# Antibody substitutions against ribosomal protein mL53

The target is large ribosomal subunit protein mL53 from Gastropoda.

Target sequence: MAFAIRKATTYLIKRMHLRPVRRVKFTFDPYMKNAVSIRDVASTLHMPDILETNQGTLLKFDIKSDRSEPQMDVEFNDGHKLIFKTGHLTQLEILDYLYELVDEKDPKKSEGPEIATKSSKIGKMKGKKK

Starting antibody Fv, with heavy (HC) and light (LC) chains each numbered sequentially: VH: EVQLVQSGAEVKKPGSSVKVSCKASGGSSSSYGFSWVRQAPGQGLEWMGAIITIYGLTNYAQKFQGRVTITADESTSTAYMELSSLRSEDTAVYYCARRGEGGEALKYWGQGTLVTVSS VL: NFMLTQPHSVSESPGKTVTISCTRSSGGDGRLIVQWYQQRPGSAPTTVIYENNERSSGVPDRFSGSIDSSSNSASLTISGLKTEDEADYYCQSYGSGFYGRVFGGGTKLTVL

However plausible they seem, all structures and binding effects here are computed predictions, not measurements.

## HC R99H and G102F

Q: In CDR-H3, HC R99 lies against target Y97 and forms a salt bridge with E100, while HC G102 grazes target L82, I83, F84, L89 and Y97. What do R99H and G102F do?

A: Predicted binding is sharply reduced, so the starting design remains the template, the best design so far. No reliable binding arrangement emerges. Histidine may forfeit the salt bridge, or phenylalanine may crowd the surface.

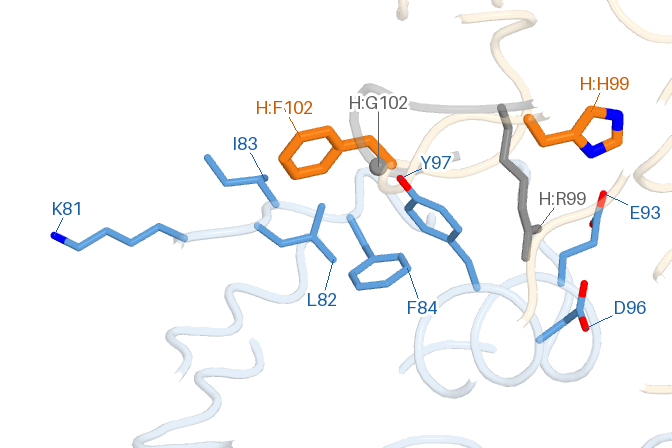
HC R99H and G102F overlaid on the template's pose near target F84, D96 and Y97, with old side chains gray, new ones orange and target residues blue. The close-ups each come from a single predicted structure, whose polar contacts are dashed; the text goes by what most predictions agree on, which may be fewer bonds.

## HC G33E and G103L

Q: HC G33 in CDR-H1 has no lasting target contact, and HC G103 in CDR-H3 brushes target Y97. How do G33E and G103L fare?

A: The pair is predicted to be very damaging. The candidate cannot be placed with confidence, so contacts cannot show which added side chain is responsible.

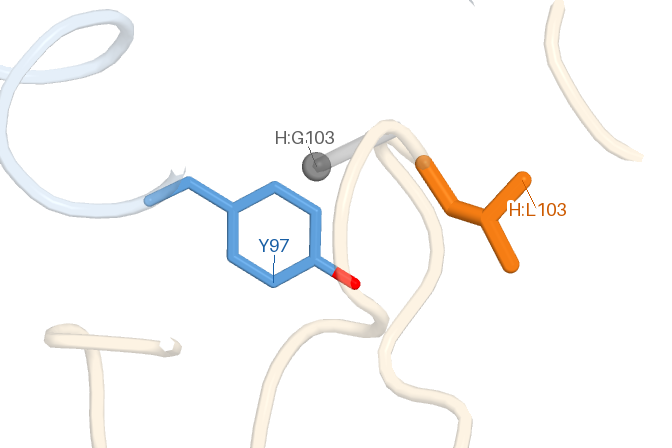
HC G103L overlaid on the template's pose beside target Y97.

## HC Y55I and LC F98Y

Q: HC Y55 in CDR-H2 rests on target K7, A8 and Y11, and LC F98 in CDR-L3 meets target E93. What follows from Y55I and F98Y?

A: Affinity is expected to fall steeply, and the new contacts are uncertain. Losing the HC aromatic ring or adding the LC hydroxyl could each be costly.

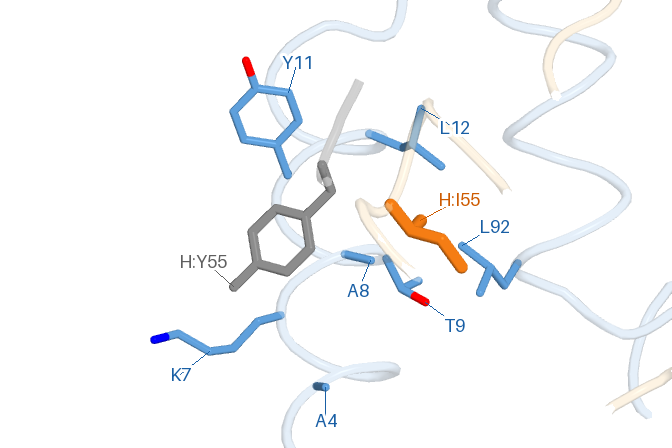
HC Y55I overlaid on the template's pose near target K7, A8 and Y11.

## HC Y32F and I52Y, LC Y94L

Q: HC Y32 in CDR-H1 skims target E100, HC I52 in CDR-H2 contacts target L92 and D96, and LC Y94 in CDR-L3 leans on target H88. What do Y32F, I52Y and Y94L bring?

A: The modelled interface deteriorates badly, leaving no dependable pose. Tyrosine might be too bulky at HC 52, but the three effects cannot be separated.

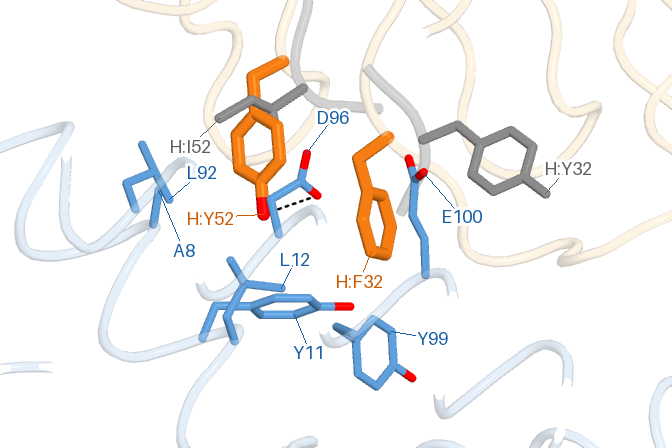
HC I52Y and Y32F near target L92, D96 and E100.

## HC G27E and S28R, LC F98Y

Q: In CDR-H1, HC G27 grazes target E104 and HC S28 sits against it, while LC F98 contacts target E93. How does a candidate with G27E, S28R and F98Y compare?

A: Its predicted binding is greatly reduced and its placement unresolved. LC F98Y now appears in two poor candidates, which casts suspicion on it without isolating it.

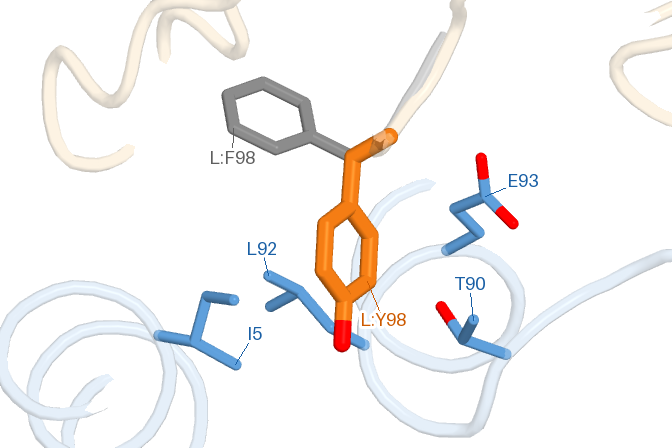
LC F98Y near target I5, L92 and E93.

## HC G103L, LC I33Y and Y94K

Q: HC G103 only brushes target Y97, while LC I33 in CDR-L1 and LC Y94 both contact target H88. What happens with G103L, I33Y and Y94K?

A: Predicted binding is improved, and this candidate becomes the template. HC L103 nestles against target F84, L89, E93 and Y97. LC Y33 hydrogen bonds to target E69 and contacts K85 and H88. LC K94 still meets target H88 and adds a salt bridge with E93. The HC G100 backbone also gains a hydrogen bond to target Y97.

Covering a largely hydrophobic patch and pairing nearby acids probably both help, though the credit is shared. Since G103L is accommodated here, HC G33E looks the likelier cause of their earlier setback.

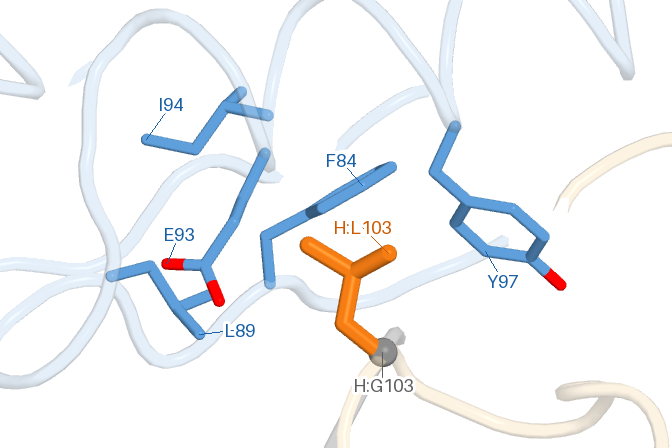
HC G103L among target F84, L89, E93 and Y97.

## HC Y55F and LC Y33N

Q: HC Y55 lies along target K7, A8 and Y11, and LC Y33 engages target E69, K85 and H88. What is the effect of Y55F and Y33N?

A: They are expected to reduce affinity severely. HC F55 keeps the same partners, but LC N33 retains only target H88. The short asparagine, which loses the hydrogen bond to target E69, is the likelier culprit.

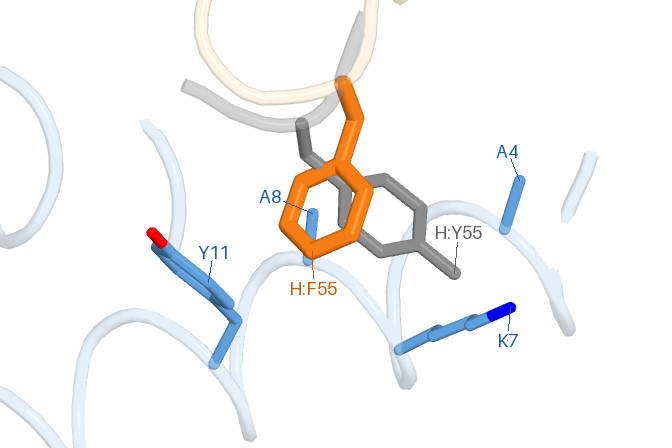
HC Y55F beside target K7, A8 and Y11.

## HC Y32R, I52Q and Y55D

Q: HC Y32 now contacts target Y99, HC I52 meets target L92 and D96, and HC Y55 covers target K7, A8 and Y11. How do Y32R, I52Q and Y55D perform?

A: The set is predicted to be highly damaging. HC R32 contacts target Y99 and E100 and forms a salt bridge with D103, but HC Q52 loses target L92 and HC D55 scarcely reaches the target's N-terminal helix. HC I54 and L57 lose target Y99 and I5, respectively, and HC E104 nears the like-charged target E93. Lost hydrophobic packing probably outweighs the new charge pair.

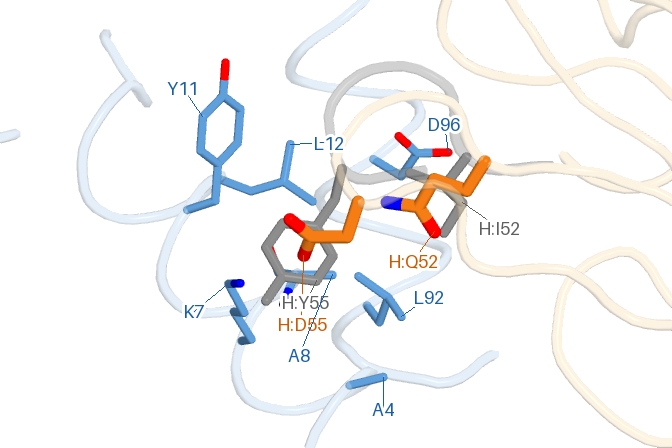
HC Y55D and I52Q near target A8, Y11, L92 and D96.

## HC R99K and G100L

Q: HC R99 forms salt bridges with target D96 and E100, hydrogen bonds to the D96 backbone and rests on Y97. The HC G100 backbone bonds to target Y97. What comes of R99K and G100L?

A: Predicted binding drops steeply, with no trustworthy pose. Lysine may not reproduce arginine's hydrogen bonds, or leucine may distort the loop.

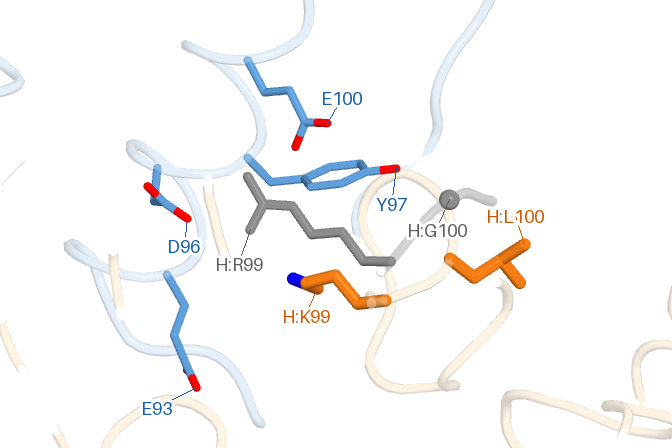
HC R99K and G100L near target D96, Y97 and E100.

## HC I54T and LC F98R

Q: HC I54 in CDR-H2 touches target Y11, L12, R15 and Y99, and LC F98 touches target E93. Where do I54T and F98R lead?

A: The modelled interface deteriorates greatly. Both substitutions replace hydrophobic side chains, but the pose is too uncertain to explain the result.

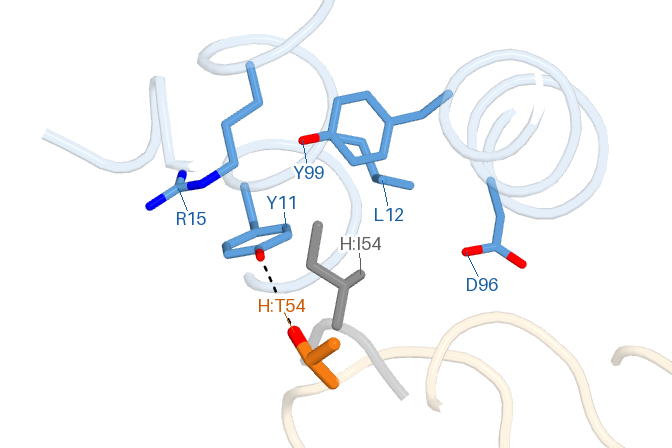
HC I54T near target Y11, L12, R15 and Y99.

## HC E104I and LC F98I

Q: HC E104 in CDR-H3 hardly reaches target L89, and LC F98 rests on target E93. What do E104I and F98I change?

A: They are expected to enhance affinity, and both enter the template. HC I104 contacts target H88 and L89, LC I98 contacts target L92 and E93, and LC E51 gains a hydrogen bond to target H88. Meanwhile, HC S28, I52 and L57 lose their packing against target E104, L92 and I5, respectively. The isoleucines plausibly suit the target's leucines, and removing an acid near target E93 may also help.

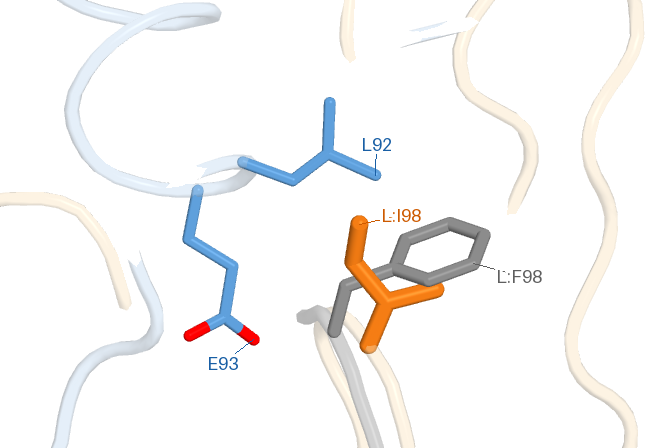
LC F98I beside target L92 and E93.

## HC S29F and T58A

Q: HC S29 in CDR-H1 skims target E100 and D103, and HC T58 in CDR-H2 has no consistent partner. What results from S29F and T58A?

A: Predicted binding is essentially unchanged, and the template stays. HC F29 finds no steady contact and HC A58 just grazes target M1. The pose shifts, with LC I98 gaining target I5 and HC I52 losing target D96. Both substituted positions seem peripheral.

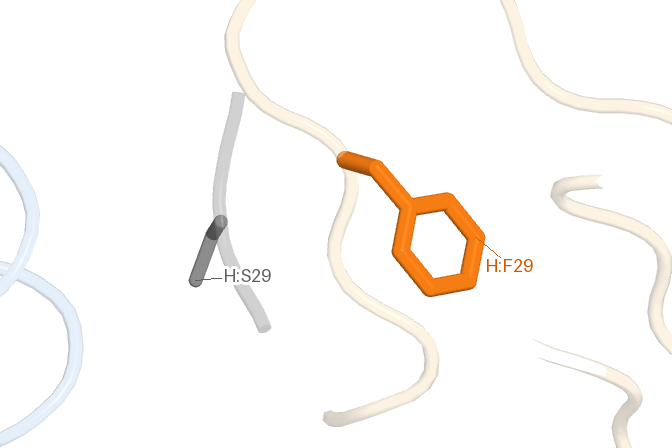
HC S29F with the template overlaid on the new pose and no target residue close enough to draw.

## HC R99K and LC Y99L

Q: HC R99 engages target D96, Y97 and E100. LC Y99 in CDR-L3 lies against target E93 and D96 and hydrogen bonds to both. How do R99K and Y99L fare?

A: Expected affinity is much reduced. HC K99 keeps the salt bridges and packing, whereas LC L99 retains only its backbone hydrogen bond to target E93. HC I52 and I54 also lose target D96 and Y99, respectively. Removing the LC tyrosine's ring and hydroxyl is the more likely cause.

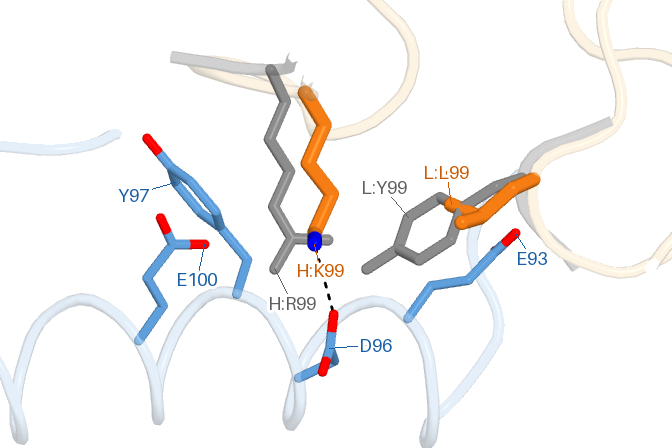
HC R99K and LC Y99L near target E93, D96, Y97 and E100.

## HC E101S and L103Y, LC Y99H

Q: In CDR-H3, HC E101 brushes target Y97 and HC L103 sits among target F84, L89, E93 and Y97. LC Y99 bonds to target E93 and D96. What follows from E101S, L103Y and Y99H?

A: Together they are predicted to be severely damaging, and no convincing pose is found. Tyrosine may overfill the leucine's site, or histidine may fall short of target D96.

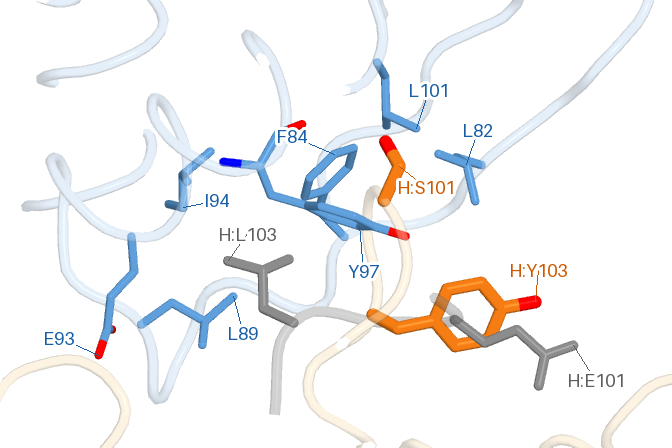
HC L103Y and E101S overlaid on the template's pose near target F84, L89 and Y97.

## HC I54R and Y55F

Q: HC I54 contacts target Y11, L12 and Y99. HC Y55 lies on target K7, A8 and Y11 and now hydrogen bonds to K7. What do I54R and Y55F do?

A: The pair is predicted to be advantageous and joins the template. HC R54 contacts only target Y11, while HC F55 covers target A8, Y11 and L12. LC E51 gains packing against target H88, and LC K94 hydrogen bonds to that residue's backbone. HC I52 and LC Y99 lose packing against target D96, and HC G100 loses its bond to target Y97. These mixed changes do not clearly explain the gain.

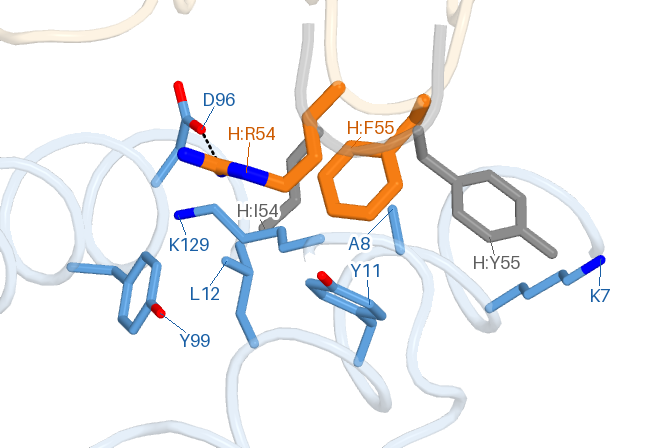
HC I54R and Y55F near target A8, Y11 and L12.

## HC Y32S and T58A

Q: HC Y32 now rests on target E100, and HC T58 grazes target M1. How does a candidate with Y32S and T58A compare?

A: Predicted binding is reduced, so the template stands. HC S32 hardly reaches target E100, HC A58 still grazes target M1, and the newly gained LC contacts with target H88 disappear. Because T58A appears tolerated alongside S29F, losing the HC Y32 ring is the likelier cause.

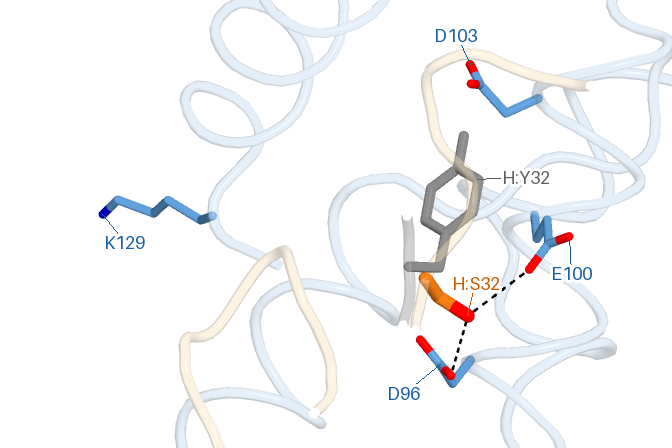
HC Y32S near target D96, E100 and D103.

## The resulting design

The best design carries HC I54R, Y55F, G103L and E104I with LC I33Y, Y94K and F98I. Its predicted binding is greatly improved over the start, and its interface is modelled with confidence.

Final sequence: VH: EVQLVQSGAEVKKPGSSVKVSCKASGGSSSSYGFSWVRQAPGQGLEWMGAIITRFGLTNYAQKFQGRVTITADESTSTAYMELSSLRSEDTAVYYCARRGEGLIALKYWGQGTLVTVSS VL: NFMLTQPHSVSESPGKTVTISCTRSSGGDGRLYVQWYQQRPGSAPTTVIYENNERSSGVPDRFSGSIDSSSNSASLTISGLKTEDEADYYCQSKGSGIYGRVFGGGTKLTVL

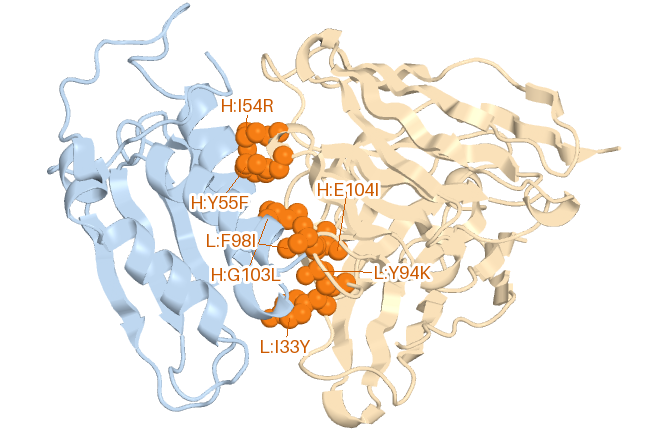
The whole final complex, with the target pale blue, the binder pale orange and side chains that differ from the start as orange spheres.

## What this target wants from a binder

The predictions favor aliphatic side chains over target F84, L89 and L92: leucine at HC 103 and isoleucine at HC 104 and LC 98. On the target's N-terminal helix, they favor an aromatic ring at HC 55, with phenylalanine faring best beside HC R54. A ring at HC 32 also seems useful against target E100.

Around this packing, they favor partners for the target's charges. HC R99 pairs with target D96 and E100, LC K94 with target E93, and LC E54 with target K85, while LC E51 holds target K85 and H88. Tyrosines at LC 33 and LC 99 reach target E69 and D96, respectively, with hydrogen bonds.

The predictions argue against shortening those tyrosines, replacing the HC 55 ring with isoleucine or aspartate, enlarging HC L103 to tyrosine, or adding bulk at HC G33, G100 or G102. Because every candidate combines substitutions, each single-position preference remains an inference.